The target is the lipocalin/cytosolic fatty-acid binding domain-containing protein from Manduca sexta.

Target sequence: MAFLGKEYKLVKHENYDEFLKSLGLPNERVQEMLKNDETEKLVKNGDTYTFYYNSPSDKREVTFTPGLEFVEFVEEGEPIKSTYTIDGNTVHQVSSGSDRVANFTREYDGDNLVVTMTCDKWDGVARAYYKA

Starting minibinder sequence: QRREERRYRRALRKLDREIERLLKENPGAKFSQLFPKLSPSTQKELRELFRGASYAEAVRIMRQFRRAYRRRQ

A model of the two together, with the target as the first chain:
């Protein structure tokens, strides 16, 4: 998998503000997240994978075993249950809170990454475009 | 039920000790950053505890973890 270990930098996004609002986030939090200079990198360690997220305001690590649901420690609010799967050059993520479900589809193609985002409380589609 | 309660209490005590240690070693760490810093055995135990939990139980468990973190801020 050629995308493993590569650092992808955010270039632009579409409808991301609408997606974030559909998650029930307060406007201040949404504005904070829209100001991003972020990177993400996916690393494999044996049977587990770790996403490293870096931005000026936030630094996170998320480790998963493909197909196994886990609970994420979130900074504020109620817990999120997440499942990640990997299919070739595509990583799927389903994350559930108390009353909504979000889907993230990462499609890796060489130095390009496109993340497609949806929420069951919103009828739109958001995208984020990254370049390694 | 009695077995699950003992497992829950043991996990809370273990977590409480690890949070104290982690915050001394990593001043300013955010709650959301704690899980990957826990010992491998604690990570596994927590994952198993959450896997068997309903959402309501997960909320209850997470509130106790957040309380332990807040006490040391």
């Amino acid at each position: 998998m050629a995308f493993l270990g590569k650092e992808y930098k955010l270039v632009k996004h579409e409808n991301y503000d609408e997606f974030l609002k559909s998650l029930g986030l307060p406007n201040e939090r949404v504005q904070e997240m829209l100001k991003n200079d972020e990177t993400e990198k996916l690393v494999k360690n044996g049977d587990t994978y770790t996403f490293y997220y870096n931005s000026p305001s936030d630094k996170r690590e998320v480790t998963f075993t493909p197909g196994l649901e886990f609970v994420e420690f979130v900074e504020e609010g109620e817990p999120i249950k997440s499942t990640y799967t990997i299919d070739g050059n595509t990583v799927h993520q389903v994350s559930s809170g108390s009353d909504r479900v979000a889907n993230f589809t990462r499609e890796y193609d060489g130095d390009n990454l496109v993340v497609t985002m949806t929420c069951d409380k919103w009828d739109g589609v958001a995208r984020a475009y990254y370049k390694a | 039920q009695r077995r699950e309660e003992r497992r829950y209490r043991r996990a809370l005590r273990k977590l409480d000790r690890e949070i104290e240690r982690l915050l001394k070693e990593n001043p300013g760490a955010k709650f959301s950053q704690l899980f990957p810093k826990l010992s491998p055995s604690t990570q596994k135990e927590l994952r198993e505890l959450f896997r068997g939990a309903s959402y309501a139980e997960a909320v209850r468990i997470m509130r106790q973890f957040r309380r332990a973190y807040r006490r040391r801020q």

All structures and outcomes below were computed with a structural model, and none was verified by experiment.

## Variant 1: S32D and R66F

On a first pass, S32D with R66F seemed to hurt predicted binding badly. In the baseline, here the starting design, binder S32 lay against target V74 and hydrogen-bonded to E75, while binder R66 hydrogen-bonded to the backbone of target V74, E75 and G77. The variant could not be placed reliably on the target. Aspartate probably clashed in charge with E75, and phenylalanine cannot donate hydrogen bonds, so either change could have been responsible.

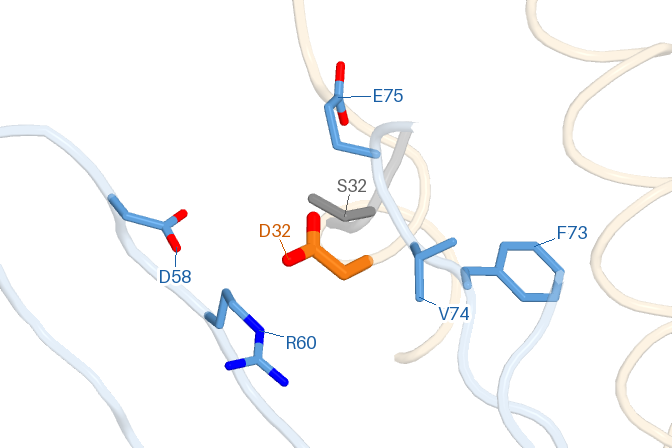
S32D overlaid on the earlier pose near target F73, V74 and E75, with the old side chain gray, the new one orange and target residues blue. In every panel, a dashed line is a polar contact in that particular model; only those that persist from model to model count as bonds in the text.

## Variant 2: K30R and S54D

The changes were K30R and S54D, and the binder's predicted hold became much looser. Binder K30, in a loop, had rested on target E75 and hydrogen-bonded to the backbone of S57, while binder S54 only grazed target K81. No dependable binding mode emerged. Arginine kept the positive charge and aspartate might have suited K81, so the contacts did not explain the loss.

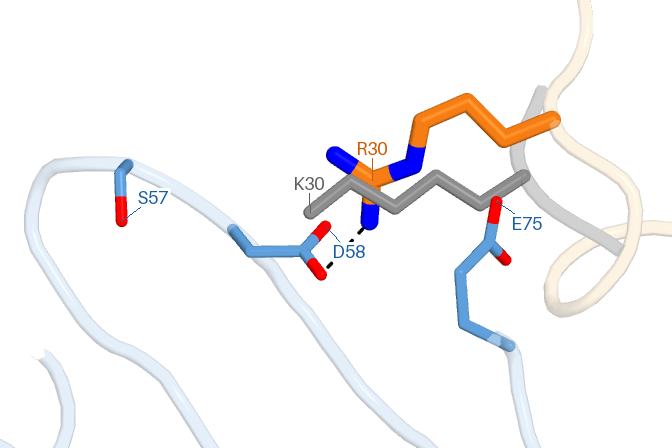
K30R near target S57, D58 and E75.

## Variant 3: Q33F and F50L

The expected effect of Q33F and F50L on affinity was strongly detrimental. Binder Q33 had hydrogen-bonded to the backbone of target K59, and F50, in the binder's third helix, had covered target V71 and F73. The variant's placement was uncertain. Losing the polar amide or shrinking the hydrophobic contact could each have weakened the interface.

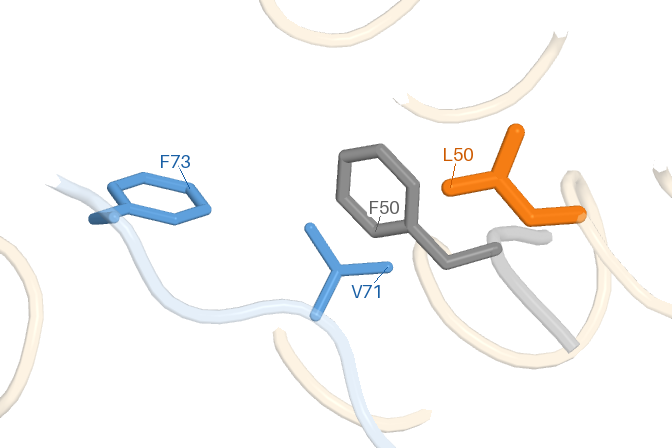
F50L overlaid on the earlier pose beside target V71 and F73.

## Variant 4: S32D and R51K

The predicted affinity of the S32D and R51K variant came out far behind the baseline. Binder R51 had only brushed target L68, and lysine preserved its charge. Suspicion therefore fell more on S32D, which again put a carboxylate where serine had bonded to target E75, although the model found no trustworthy complex to confirm this.

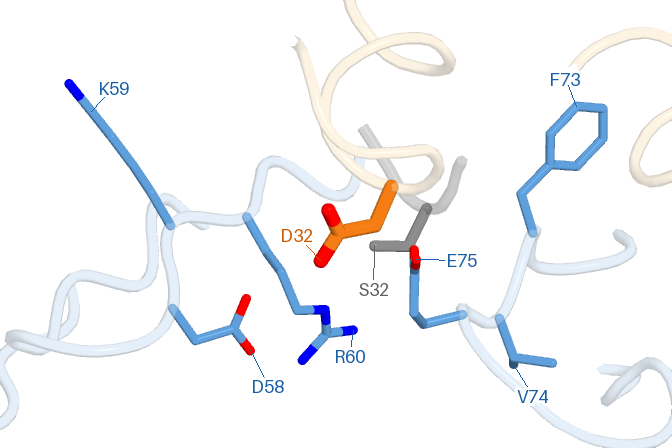
S32D overlaid on the earlier pose near target R60, V74 and E75.

## Variant 5: R51L and Y55G

Relative to the baseline, R51L and Y55G gave a much poorer predicted binder. Y55, in the binder's fourth helix, had lain against target P79, G97 and S98 and hydrogen-bonded to the backbone of P79 and S98. Glycine offered nothing in its place and tends to destabilize helices, while leucine removed a charge near target L68. With no well-defined complex, the cause remained open.

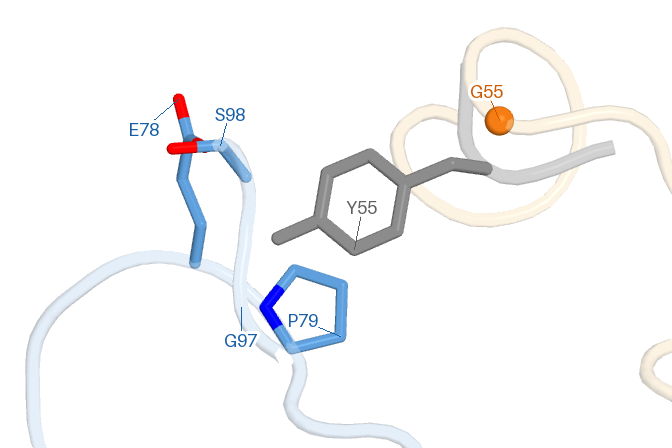
Y55G overlaid on the earlier pose near target P79, G97 and S98.

## Variant 6: R47Q and M62Y

Engineered into the baseline, R47Q and M62Y tightened predicted binding. Binder Q47 kept arginine's contact with target F70 but hydrogen-bonded to the backbone of V71 instead of T63. Binder Y62 kept methionine's contacts with target F73 and P79, reached V71 and added a hydrogen bond to the V74 backbone. Tyrosine plausibly suited this site because its ring covers hydrophobic surface while its hydroxyl can satisfy exposed backbone.

Binder R51 also settled against target L68 and hydrogen-bonded to the E69 backbone, while binder P36 lost touch with target E61, and binder Y55 no longer pressed against target P79. Neither change was tested alone, and both entered the new baseline.

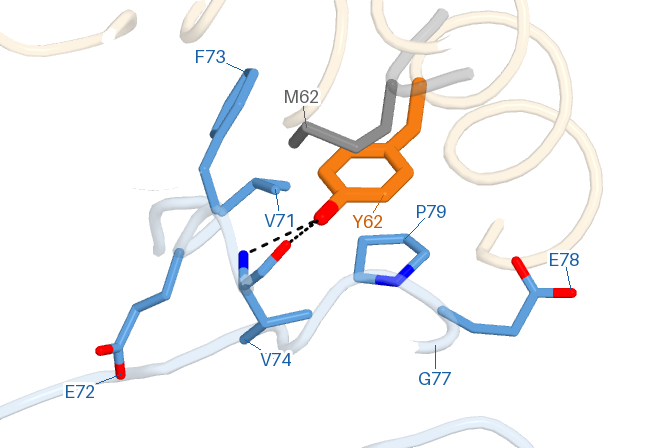
M62Y among target V71, F73, V74 and P79.

## Variant 7: L46N and F65N

At a glance, L46N with F65N seemed to damage predicted binding severely. Binder L46 and F65 had both leaned on target F73, from the third and fourth helices. The variant found no convincing position, probably because small polar amides make poor partners for an aromatic ring.

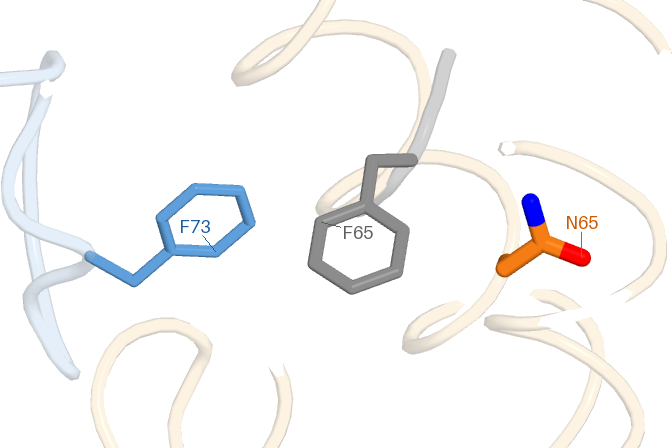
F65N overlaid on the earlier pose beside target F73.

## Variant 8: Q47F and A58W

With Q47F and A58W, the modelled hold on the target was far looser. Binder Q47 had touched target F70 and bonded to the V71 backbone, and binder A58 had hardly reached target K81. The complex became unreliable. Phenylalanine could not keep that hydrogen bond, and tryptophan may have been too bulky.

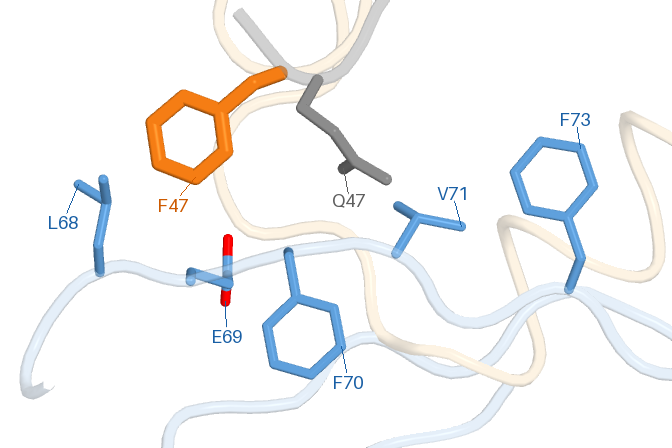
Q47F overlaid on the earlier pose near target F70 and V71.

## Variant 9: R63E and F65R

The computed effect of R63E and F65R on affinity was severely detrimental. Binder R63 had formed a salt bridge with target E78, which glutamate would turn into repulsion. F65R put a charge where the binder had met the nonpolar ring of target F73. Either could explain why no credible complex appeared.

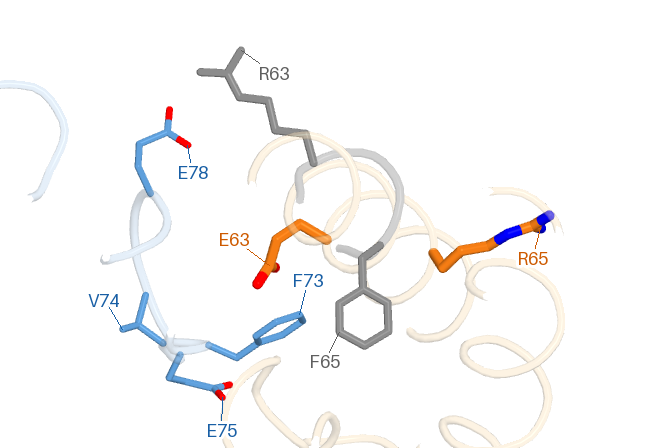
R63E and F65R overlaid on the earlier pose near target F73 and E78.

## Variant 10: S32D and A53I

Set against the baseline, the S32D and A53I variant fell far behind in predicted affinity and lacked a reliable placement. Binder A53 had hydrogen-bonded to target K81 through its backbone, and a branched side chain might have distorted that loop. Binder D32 had now fared badly with three different partners, which suggested, without isolating it, repulsion from target E75.

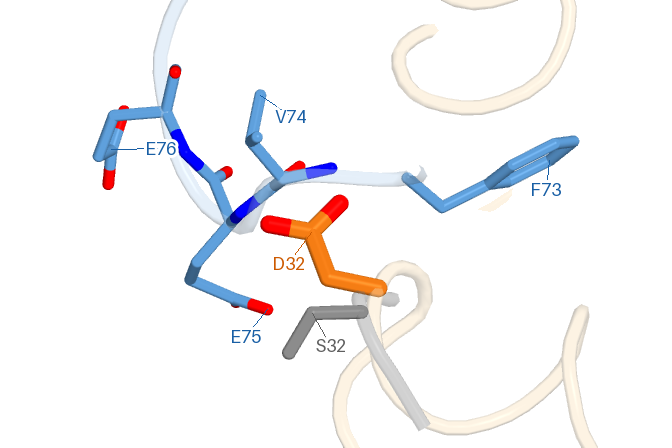
S32D overlaid on the earlier pose near target V74, E75 and E76.

## Variant 11: R51Q and Y55H

Compared with the baseline, R51Q and Y55H made a far poorer binder in the model. Binder Q51 made no lasting contact, giving up arginine's hold on target L68 and E69. Binder H55 touched target S98 and hydrogen-bonded to E78, but lost tyrosine's backbone bonds and its contacts with K81 and G97.

Binder P36 regained target E61, but binder Y62 left target V71, the R63 salt bridge with target E78 broke, and R66 lost its bond to target G77. The shorter side chains may have let the whole interface shift.

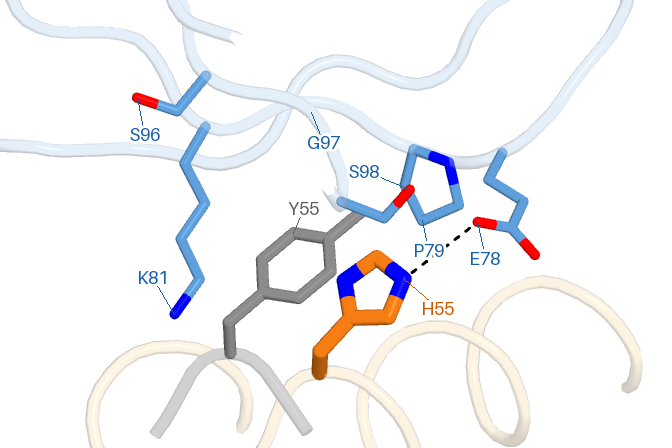
Y55H near target E78, K81 and S98.

## Variant 12: K30Y and R51W

Built into the baseline, K30Y and R51W greatly loosened predicted binding, leaving the binder's position unresolved. Binder K30 had lain against target E75, and binder R51 had bonded to the backbone of target E69. Replacing both with aromatics removed positive charge facing an acidic surface, a plausible cause of the loss.

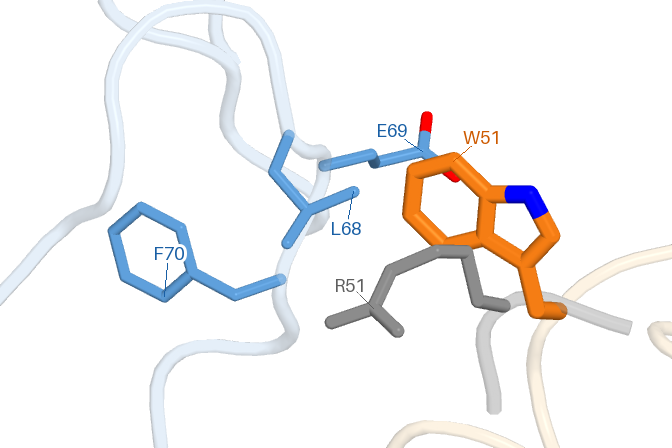
R51W overlaid on the earlier pose near target L68, E69 and F70.

## Variant 13: P36N and F65L

A first look at P36N with F65L suggested that they helped predicted binding. Binder P36, in the second helix, had lacked a steady partner, whereas N36 hydrogen-bonded to the backbone of target E61. Unlike proline, asparagine can donate such a bond. Binder L65 retained phenylalanine's contact with target F73, suggesting that this position needed a nonpolar group but not necessarily a ring. Both changes were carried forward, their separate contributions unknown.

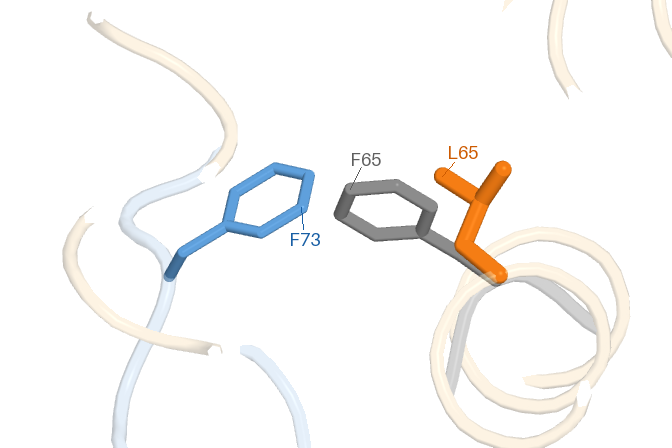
F65L beside target F73.

## Variant 14: R51N and L65K

The changes R51N and L65K left the predicted hold much looser. Binder R51 had touched target L68 and E69 and bonded to the E69 backbone, which asparagine was probably too short to reach. Lysine at binder position 65 brought a charge toward target F73, as arginine had earlier. The model could not settle on a complex.

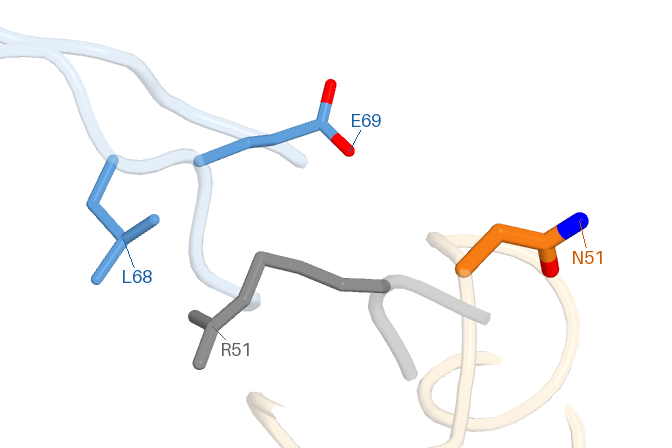
R51N overlaid on the earlier pose near target L68 and E69.

## Variant 15: Y55D and A58I

The expected effect of Y55D and A58I on affinity was beneficial. Binder D55 traded tyrosine's contacts around target P79, G97 and S98 for a salt bridge with K81. Binder I58 rested against target P79, where alanine had only skimmed K81. Binder F50 lost a backbone hydrogen bond to target K81, and binder R51 lost some contact with target E69.

Tyrosine was thus dispensable in this pairing, perhaps because a complementary charge and a new hydrophobic contact compensated for it. Both changes joined the baseline.

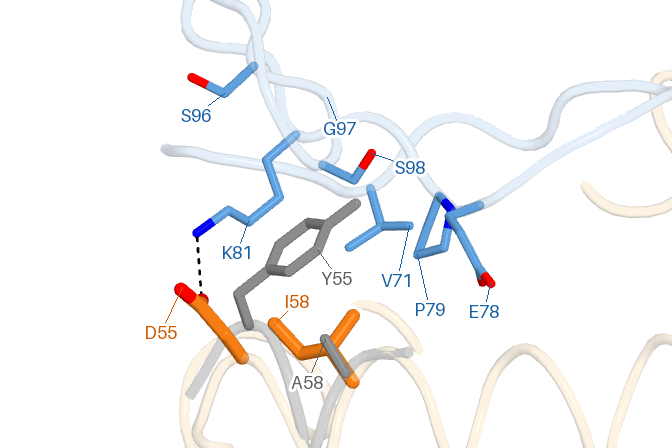
Y55D and A58I near target P79, K81 and S98.

## Variant 16: F35K and I58L

In predicted affinity, the F35K and I58L variant finished far behind the baseline, with no dependable binding mode. Binder F35 had sat against target F73, and binder I58 against target P79. A charge beside F73 seemed the likelier problem, although leucine's different branching might also have spoiled the fit.

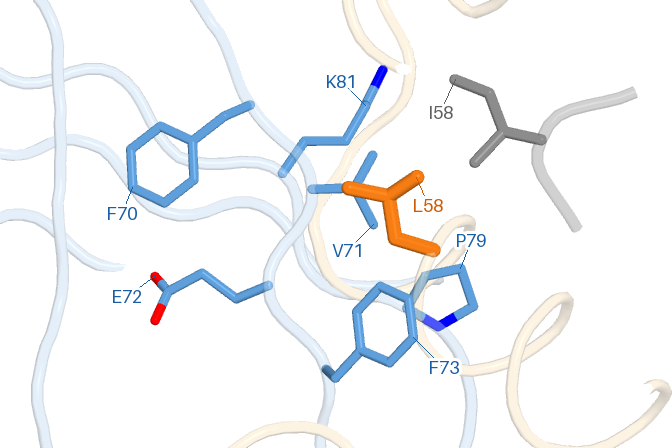
I58L overlaid on the earlier pose near target V71, P79 and K81.

## Variant 17: R63K and R66H

Relative to the baseline, R63K and R66H yielded a poorer predicted binder. Binder K63 did not sustain arginine's salt bridge with target E78. Binder H66 only grazed target E75, losing the backbone hydrogen bonds to V74, E75 and G77. Arginine's reach and broad hydrogen-bonding head probably mattered here beyond charge alone.

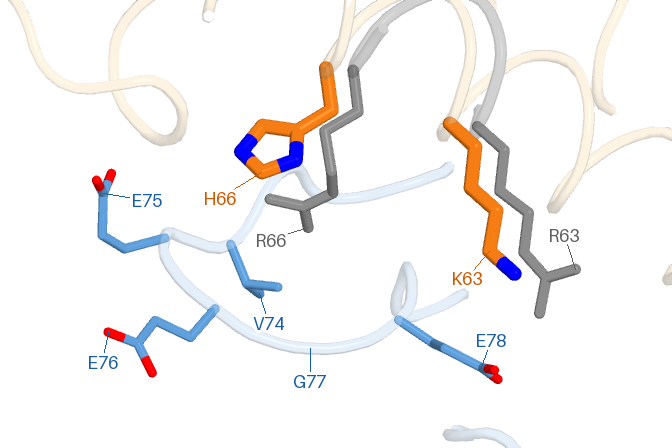
R66H and R63K near target V74, E75, G77 and E78.

## Variant 18: R51M and I58W

Introduced into the baseline, R51M and I58W sharply loosened predicted binding. Binder M51 touched target E69, F70 and K81 but gave up L68 and the E69 backbone bond. Binder W58 spread beyond target P79 to V71, I80 and K81, while binder Y62 gained target V71 and lost E78. Broader contact apparently did not offset the missing hydrogen bond or possible crowding by tryptophan.

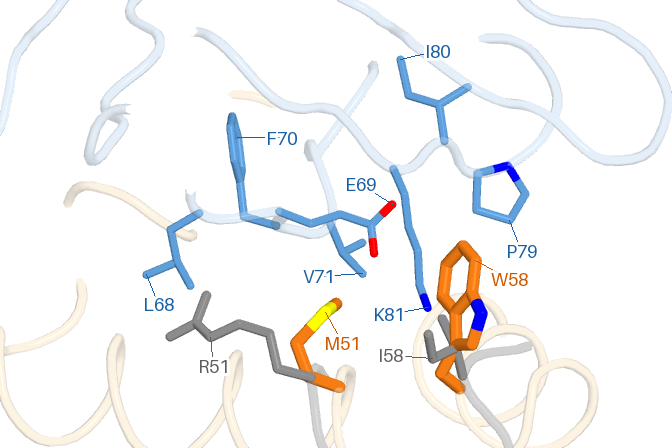
I58W and R51M near target E69, F70, P79 and K81.

## What this target wants from a binder

The best design was variant 15, which carried P36N, R47Q, Y55D, A58I, M62Y and F65L. It had a confidently modelled interface and was predicted to bind far better than the start.

Final sequence: QRREERRYRRALRKLDREIERLLKENPGAKFSQLFNKLSPSTQKELQELFRGASDAEIVRIYRQLRRAYRRRQ

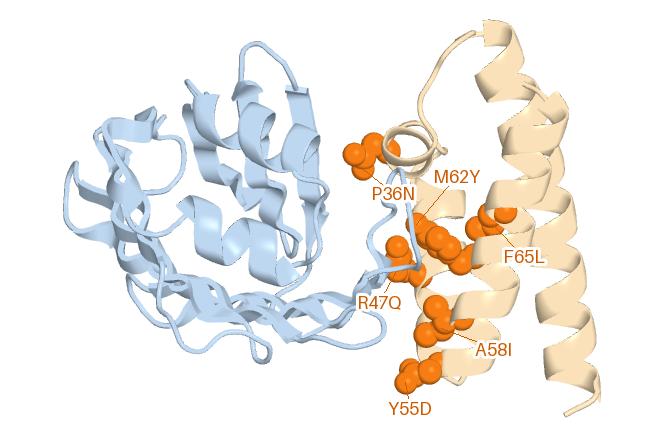
The final complex, with the target pale blue, the binder pale orange and side chains that differ from the start shown as orange spheres.

The predictions favored a hydrophobic cluster around target F73, supplied by binder F31, F35, L46, F50, Y62 and L65, with binder I58, V59 and Y62 covering target P79. Around it, they favored side chains able to hydrogen-bond to exposed target backbone: binder N36 to E61, R51 to E69, Q47 to V71, Y62 to V74, and R66 along V74, E75 and G77. They also favored a small, neutral S32 at target E75 and matched charges, with binder R63 facing target E78 and binder D55 facing target K81.

Since changes always came in pairs, the warnings remained inferences. The predictions argued against polar or charged replacements in the F73 cluster, acids at binder positions 32 and 63, tryptophan at 58, and replacing the arginines at 51, 63 and 66, even with another basic residue.